A binder for this site has to satisfy two kinds of surface at once. The target is a putative quinol monooxygenase from Undibacterium arcticum. Its helices offer greasy residues (F65, M69, A70, L78) set among charges of both signs (E62, K66, E67, K82), and its neighbouring strands add F4, L6, P92 and a stretch of backbone around Q88 to G90. Greasy side chains need cover from water, charges need opposite partners, and backbone groups need hydrogen bonds.

Target sequence: MNKFVLLVEFQVKPDDLTQFMDLVNANAHASVADEPGCLQFDVMQTLDDPCKVVLYEVYASENAFKEHMAMPHTQSFLAAGKPLVSGQKGLPMSRKAAPPIKHG

The binder is a nanobody, a single antibody domain that grips mainly with three loops, CDR1, CDR2 and CDR3. Its residues are counted sequentially along the chain, not by an antibody numbering scheme.

Starting binder sequence: EVQLVESGGGVVQPGGSLRLSCVASRILSRFNVMAWYRQTPGNQRDWLATIFGDGDTYYADSVKGRFTVSRDNAKNTVYLQMNSLRPEDTALYYCRDVLNDYWGQGTLVTVSS

The predicted pose of the binder on its target:
């Protein structure tokens, strides 16, 4: 399993949370819809701090991730989202195991 | 934590060239995504160029053919070569670790006759 995974953590300014969530959700949907190499793009909030937003992104390959970074919807999100956050941290990973997903 | 320090800014005449440097406090891995931006007063930072750890590059239309981004991983440094400079290139130039959102303090470029 040679999927490229990116975990991204944002600290969102409290007054801007609604706007940030609109932007990041639109980017997540566009990524999956318009990028054949974007296999999954989850948007999550931590339970103890809803202003901490975490993205779980799965790409078919590292090249697919590079293509994602070049997409207009990604660049638009990075530009519009930047003023709304006070911090960002990314953790690129290689997915080593993916047991079948159960649907509940 | 990574600290980024830009240098190489200065005053140059139209048509001139400058090379900016961005030195990182840690070794830049092949997984770092590094980019250059510029900012004029009262405006958001404009994206100029991105370089991936393996050397792949992408450019904004406004600078294609004039600016070149490169990296020297042995020196933990990213460069921006700026040629054919114009007065509208006057700005504060920043480098960024895109995935971790680390920024330098910027280096000022002034293009004036």
């Amino acid at each position: 399993m040679n999927k490229f995974v990116l975990l991204v953590e944002f600290q969102v300014k409290p007054d801007d949370l609604t706007q940030f969530m609109d932007l990041v959700n639109a980017n997540a949907h566009a990524s999956v819809a318009d990028e054949p190499g974007c296999l999954q793009f989850d948007v999550m909030q931590t339970l103890d701090d809803p202003c901490k937003v975490v993205l779980y992104e799965v790409y078919a390959s590292e090249n697919a991730f590079k293509e994602h970074m070049a997409m207009p919807h990604t660049q638009s999100f990075l530009a519009a989202g930047k003023p709304l956050v006070s911090g960002q941290k990314g953790l690129p990973m290689s997915r080593k195991a993916a047991p079948p997903i159960k649907h509940g | 934590e990574v600290q980024l320090v830009e240098s190489g800014g200065g005053v140059v005449q139209p048509g001139g060239s400058l090379r900016l440097s961005c030195v990182a406090s840690r070794i830049l891995s092949r997984f770092n995504v590094m980019a250059w931006y510029r900012q004029t007063p009262g405006n958001q930072r404009d994206w100029l160029a991105t370089i991936f750890g393996d050397g792949d590059t992408y450019y904004a239309d406004s600078v294609k053919g004039r600016f070149t981004v490169s990296r020297d991983n042995a020196k933990n440094t990213v460069y921006l070569q700026m040629n054919s400079l114009r007065p509208e290139d006057t700005a504060l130039y920043y480098c960024r670790d895109v995935l971790n959102d680390y920024w330098g303090q910027g280096t000022l470029v002034t293009v004036s006759s």

In the starting model, binder residues R30, F31 and V33 (CDR1) meet target E62, F4 with P92, and F65 respectively. In CDR2, F52 covers K66 and M69, D54 and D56 pair with K66, and Y58 rests on A70. In CDR3, V98, L99 and N100 hydrogen-bond along Q88 and G90, while D101 pairs with K82. Structures and outcomes alike are computed, from models and interface scores; nothing here has been measured at the bench. Each candidate starts from the best design so far, so pause at each question and guess.

What does N32S do? N32 is in CDR1, beside the contact residues F31 and V33, but has no steady contact with the target itself. The replacement swaps one small polar side chain for a smaller one.

Result: the candidate is superior by the score and becomes the best design so far. S32 has no steady target contact either. Contacts appear elsewhere: F31 now also meets E62, Y58 meets K66 and V98 meets M69. The benefit is probably indirect, through neighbouring residues, though the contacts do not show how.

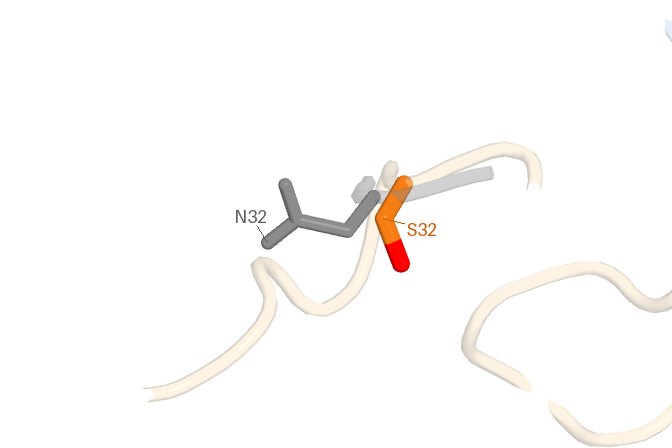
Close-up of N32S, with the old side chain in gray and the new one in orange; target residues would be blue, but none is close enough to be drawn. Each close-up shows one of several predicted models, with close polar atoms joined by dashes; the description keeps to bonds found in a majority of the models.

What if the positive charge at the edge of CDR1 goes, with R30N? R30 forms a salt bridge with target E62, and asparagine is polar but neutral.

Result: the modelled interface deteriorates, and the best design so far stays. N30 finds no steady partner. F31 loses E62 and L99 loses F65, while W47 gains A70 and Y58 gains E67. The likely reason is charge: a neutral side chain cannot replace the pairing with E62.

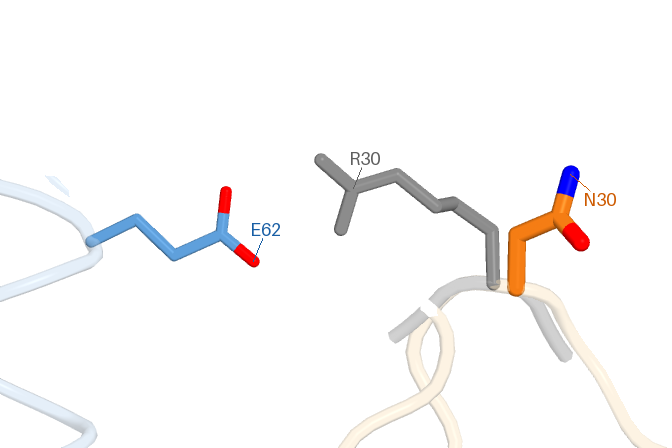
Close-up of R30N near target residue E62.

What happens when D56V and N100A are made together? D56, in CDR2, packs against target K66 and forms a salt bridge with it. N100, in CDR3, uses its side chain to hydrogen-bond to the backbone of G90. Both replacements are greasy and uncharged.

Result: this candidate is inferior by a large margin and is set aside. The model cannot place either new side chain with confidence. Both lose polar abilities that the old residues used, which probably matters, but the pair does not reveal how the damage divides.

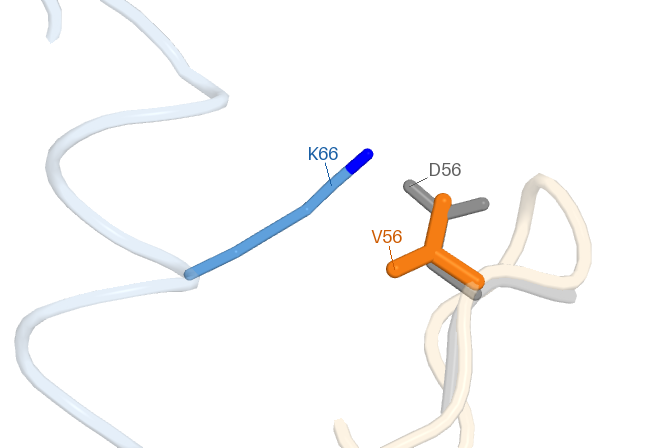
Close-up of D56V, from the paired candidate, near target residue K66.

Can F31Y and N100L work as a pair? F31 packs against target F4, E62 and P92, and N100 still hydrogen-bonds to the backbone of G90. Tyrosine keeps the ring and adds a hydroxyl; leucine trades polarity for grease.

Result: the score hardly moves, so the best design so far is kept. Y31 holds on to P92 only, and L100 just grazes Q88, K89 and G90. V98 loses L78, and L99 loses both F65 and its backbone hydrogen bond to Q88. With so many contacts gone, the near-tie is not explained by the contacts, and one replacement may be masking the other.

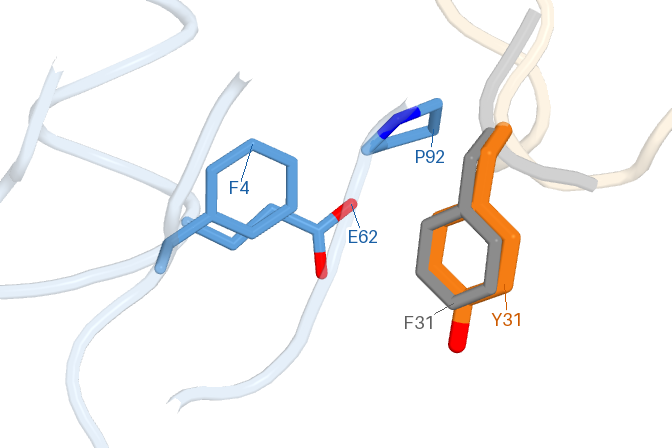
Close-up of F31Y, from the paired candidate, near target residues F4, E62 and P92.

Does a positive charge suit the end of CDR2, as in Y58K? Y58 packs against target K66 and A70, with the acidic E67 close by.

Result: the modelled interface improves, and this candidate becomes the best design so far. K58 keeps the packing on K66 and A70 and adds a salt bridge with E67. W47 also gains A70, while L99 loses F65. The likely gain is opposite charge, since lysine can pair with E67 as tyrosine cannot.

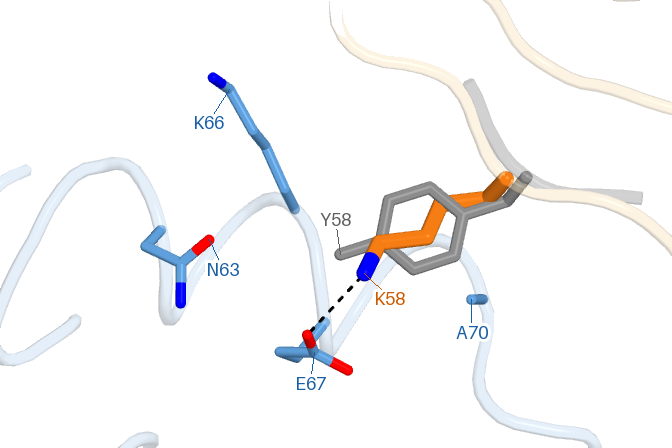
Close-up of Y58K near target residues N63, K66, E67 and A70.

What do F31L and N100G do together? F31 now packs on target F4 and P92, and N100 reaches the backbone of G90 with its side chain. Leucine is greasy but has no ring; glycine has no side chain to offer.

Result: inferior by the score, so nothing is carried forward. L31 keeps P92 but not F4, and G100 only brushes Q88. V98 loses L78, and L99 loses its backbone hydrogen bond to Q88. Less greasy cover and a missing polar side chain may both contribute, but this pair cannot separate them.

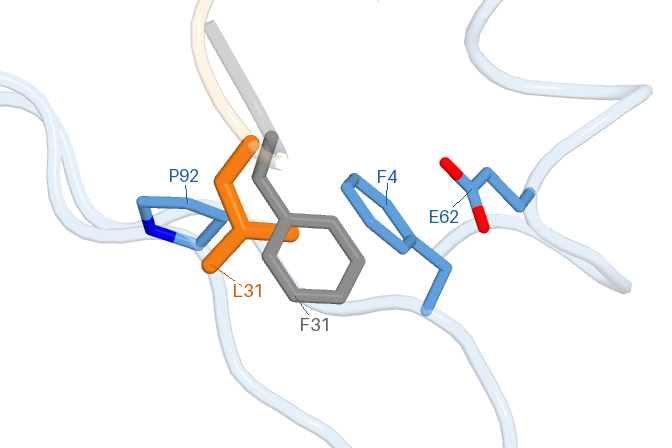
Close-up of F31L, from the pair with N100G, near target residues F4, E62 and P92.

What if K58Y, which restores the earlier tyrosine, is joined to N100G? K58 packs on target K66 and A70 and pairs with E67, while N100 holds the backbone of G90.

Result: the modelled interface deteriorates badly, and the best design so far stands. Y58 keeps K66 and A70 but has no salt bridge, G100 merely skims Q88, and D101 loses its packing on K82. The lost charge pair with E67 is a likely contributor, given that Y58K alone helps. How much N100G adds remains open.

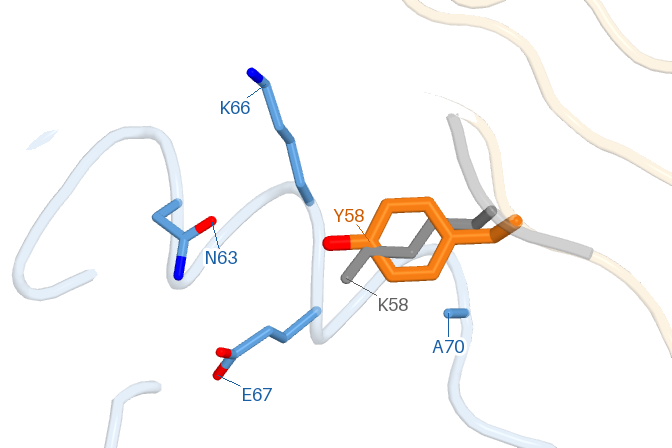
Close-up of K58Y, from the paired candidate, near target residues N63, K66, E67 and A70.

Could a large aromatic ring serve in the middle of CDR2, as in D54F? D54 forms a salt bridge with target K66, but it also sits close to E62, which carries the same negative charge.

Result: far inferior by the score, and the replacement is dropped. The model gives F54 no reliable position. The simplest inference is that pairing with K66 outweighs the discomfort near E62, and a neutral ring cannot supply that pairing.

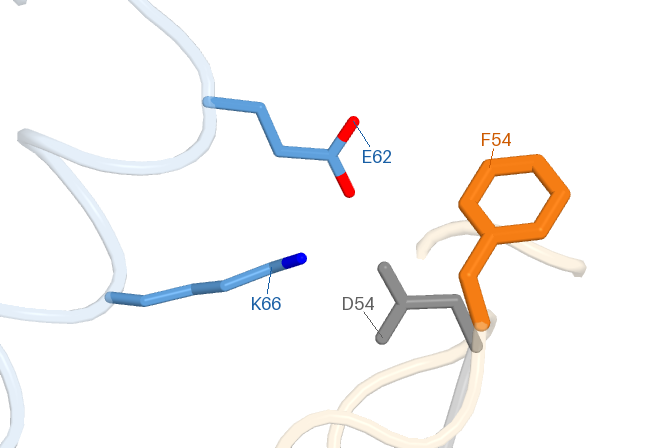
Close-up of D54F near target residues E62 and K66.

How does F31L fare alongside D56S? F31 packs on target F4 and P92; D56 packs on K66 and forms a salt bridge with it. Serine is small and polar but carries no charge.

Result: a large deterioration in the modelled interface, with no change to the best design so far. L31 keeps only P92, and S56 makes a hydrogen bond to K66 in place of the salt bridge. R30 loses its salt bridge with E62, and V98 loses L78. Losing the negative charge opposite K66 probably hurts, though F31L is part of the same result.

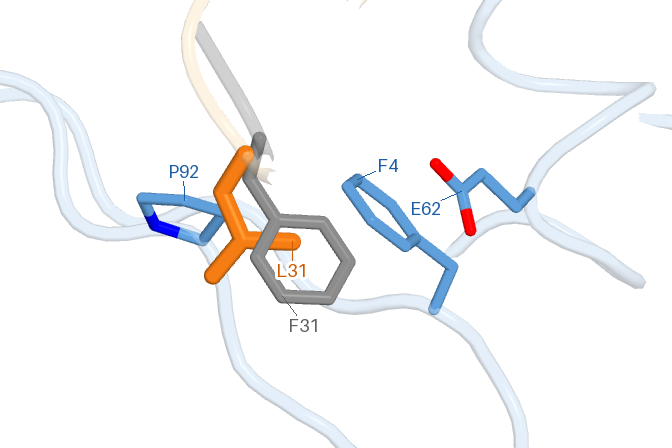
Close-up of F31L, from the pair with D56S, near target residues F4, E62 and P92.

What if the charge at position 30 is reversed, with R30D? R30 forms a salt bridge with target E62, and aspartate is negative, like E62 itself.

Result: the candidate is inferior, and R30 remains. D30 makes no steady target contact. Like charges repel, so the loss of the attraction to E62 is the probable cause.

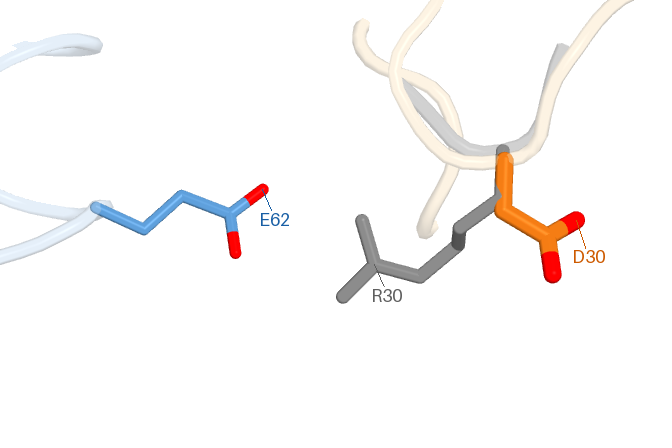
Close-up of R30D near target residue E62.

Can a smaller greasy residue fill the centre of CDR2, as in F52I? F52 packs against target F65, K66 and M69.

Result: by the score this is much worse, and the best design so far is unchanged. I52 has no confidently modelled position. Isoleucine is smaller and lacks a ring, so it probably covers this patch less well.

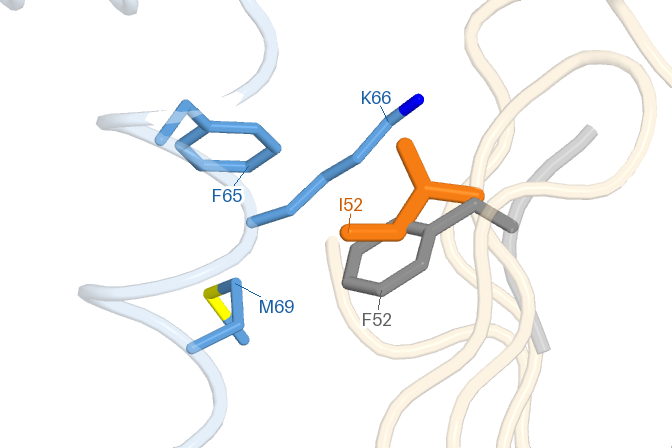
Close-up of F52I near target residues F65, K66 and M69.

Does V33P keep CDR1 working? V33 packs on target F65, and proline is also greasy and of similar size.

Result: the modelled interface deteriorates, so valine stays. P33 still packs on F65, while V98 loses its contact with L78. The retained contact at position 33 leaves the result largely unexplained.

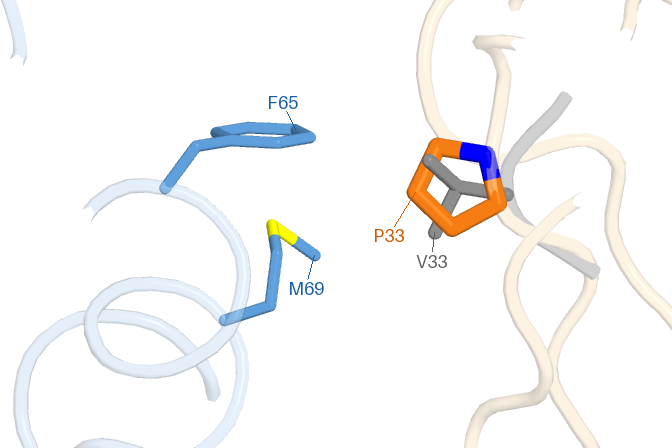
Close-up of V33P near target residues F65 and M69.

What if position 52 takes a larger ring, with F52W? F52 touches target F65, K66 and M69, and tryptophan is aromatic too, but bulkier.

Result: strongly inferior by the score, and phenylalanine is retained. W52 still meets K66 and M69 but loses F65, and V98 loses L78. Aromatic character alone is evidently not enough in the model; the extra size is probably a poor fit.

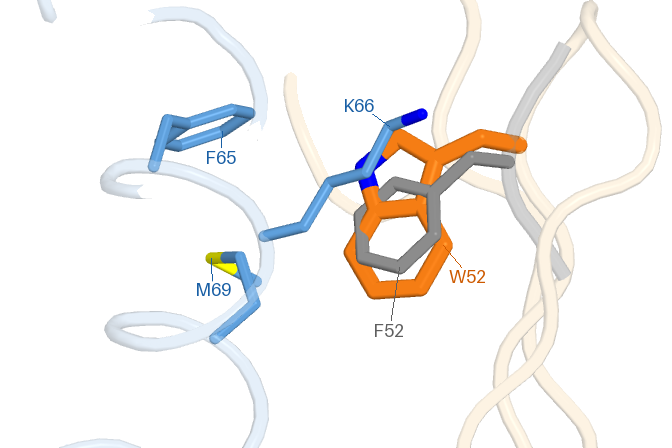
Close-up of F52W near target residues F65, K66 and M69.

What does F31L do by itself? F31 packs on target F4 and P92, and leucine offers grease without a ring.

Result: the candidate is inferior, and the best design so far holds. L31 keeps P92 and loses F4; R30 loses its salt bridge with E62, and V98 loses L78. Leucine's smaller, non-aromatic side chain probably gives less cover. This also shows that F31L is harmful without a partner replacement.

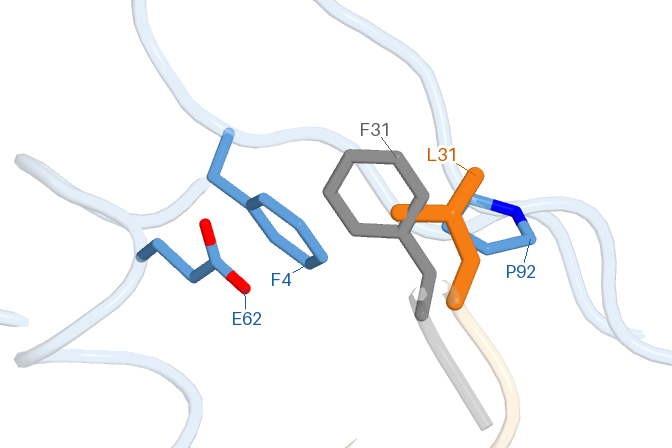
Close-up of F31L on its own, near target residues F4, E62 and P92.

Would a big polar ring help near the end of CDR3, as in D101Y? D101 packs on target K82 and Q88 and forms a salt bridge with K82.

Result: the score is practically level, and the replacement is not carried forward. Y101 touches K82, V85, S86, G87 and Q88, its side chain hydrogen-bonds to the backbone of V85, and a backbone-to-backbone hydrogen bond forms with Q88. R96 gains L78, while L99 loses P92. The new contacts may simply offset the lost charge pair with K82.

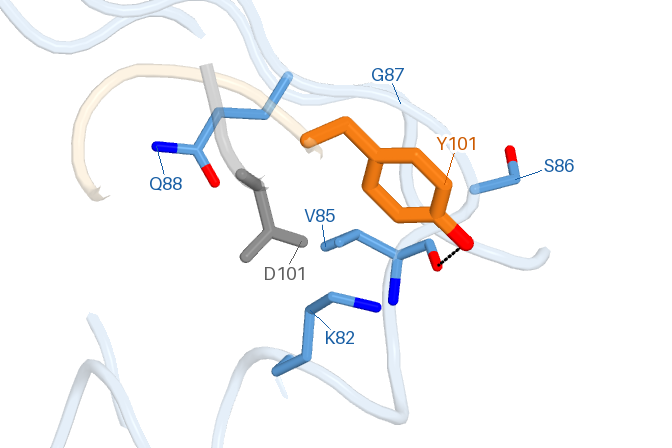
Close-up of D101Y near target residues K82, V85, S86, G87 and Q88.

What if two side chains are stripped away, with S29G and D101G? S29, in CDR1, has no steady target contact. D101 packs on target K82 and Q88 and pairs with K82.

Result: the modelled interface improves, and this pair becomes the best design so far. G29 still has no steady contact, and G101 barely reaches Q88. R45, a framework residue, now lies near the like-charged K82. The contacts do not explain the gain, and the two replacements cannot be credited separately.

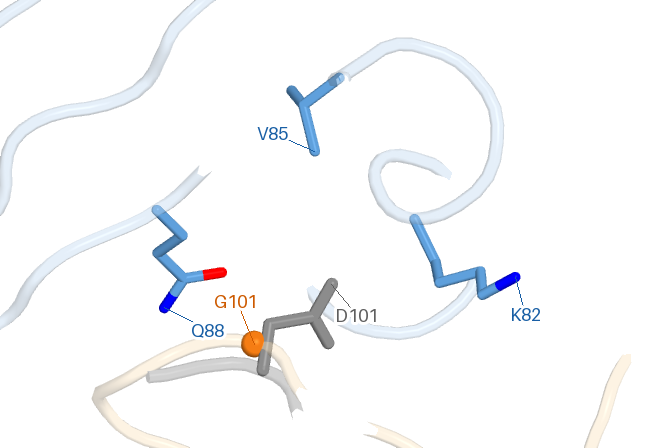
Close-up of D101G, from the pair with S29G, near target residues K82, V85 and Q88.

Does more grease at the heart of CDR3 help, as in L99F? L99 packs on target L6 and P92, and its backbone hydrogen-bonds with Q88 and G90.

Result: inferior by the score, so leucine stays. F99 keeps all of these contacts and adds F65 and G90, and R96 gains a hydrogen bond to Q88. However, F31 loses P92, V33 loses F65, and N100 loses its hydrogen bond to the backbone of G90. The larger ring probably crowds its neighbours.

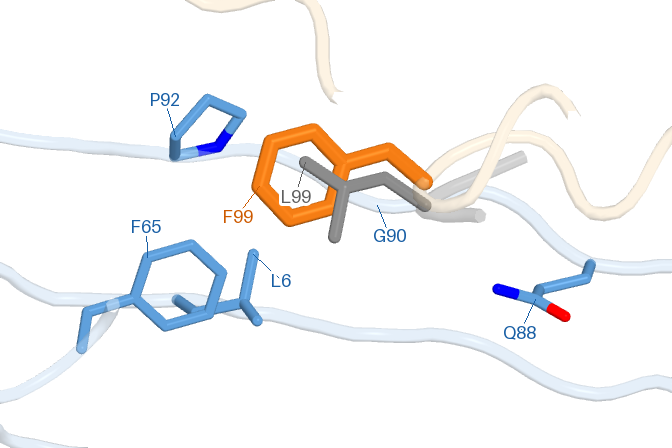
Close-up of L99F near target residues L6, F65, Q88, G90 and P92.

The overall best is therefore the design carrying N32S, Y58K, S29G and D101G, which the score ranks far above the starting binder.

Final binder sequence: EVQLVESGGGVVQPGGSLRLSCVASRILGRFSVMAWYRQTPGNQRDWLATIFGDGDTKYADSVKGRFTVSRDNAKNTVYLQMNSLRPEDTALYYCRDVLNGYWGQGTLVTVSS

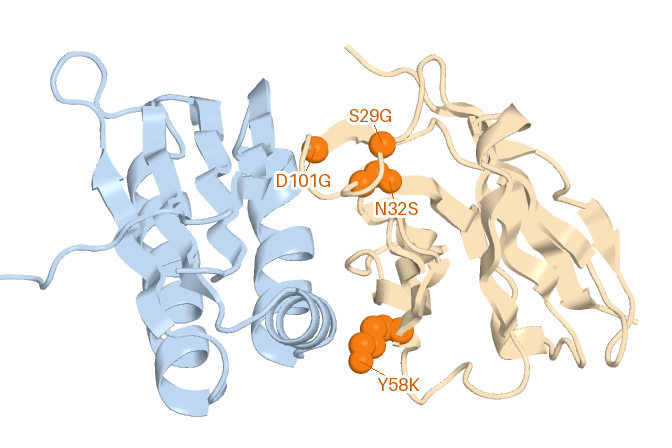
The whole final complex, with the target in pale blue, the binder in pale orange and the side chains that differ from the start as orange spheres.

What does this target want from a binder? The predictions favor matching its charges first. Position 30 does best with a positive residue facing E62, since both the neutral and the negative replacement score worse. Position 54 favors a negative residue facing K66, and position 56 probably does too, although its replacements were tried only in pairs. Position 58 favors lysine, which packs on K66 and A70 while pairing with E67.

The greasy centre asks for a close fit. Position 52 favors phenylalanine over both a smaller and a larger side chain, against F65, K66 and M69. Position 31 favors phenylalanine over leucine; tyrosine remains unsettled, because it was tried only with N100L. Position 33 favors valine over proline, and position 99 favors leucine over phenylalanine, with its backbone bonded to Q88 and G90. Asparagine at 100 is a sensible choice for reaching the backbone of G90, but its own worth was never isolated.

Position 101 is more tolerant: tyrosine matches aspartate, and glycine is acceptable alongside S29G, so the salt bridge with K82 seems dispensable. Positions without target contact can matter as well, as N32S shows. What to avoid is losing or reversing a charge that faces E62 or K66, or adding bulk simply to gain contacts, because neighbouring residues may lose theirs.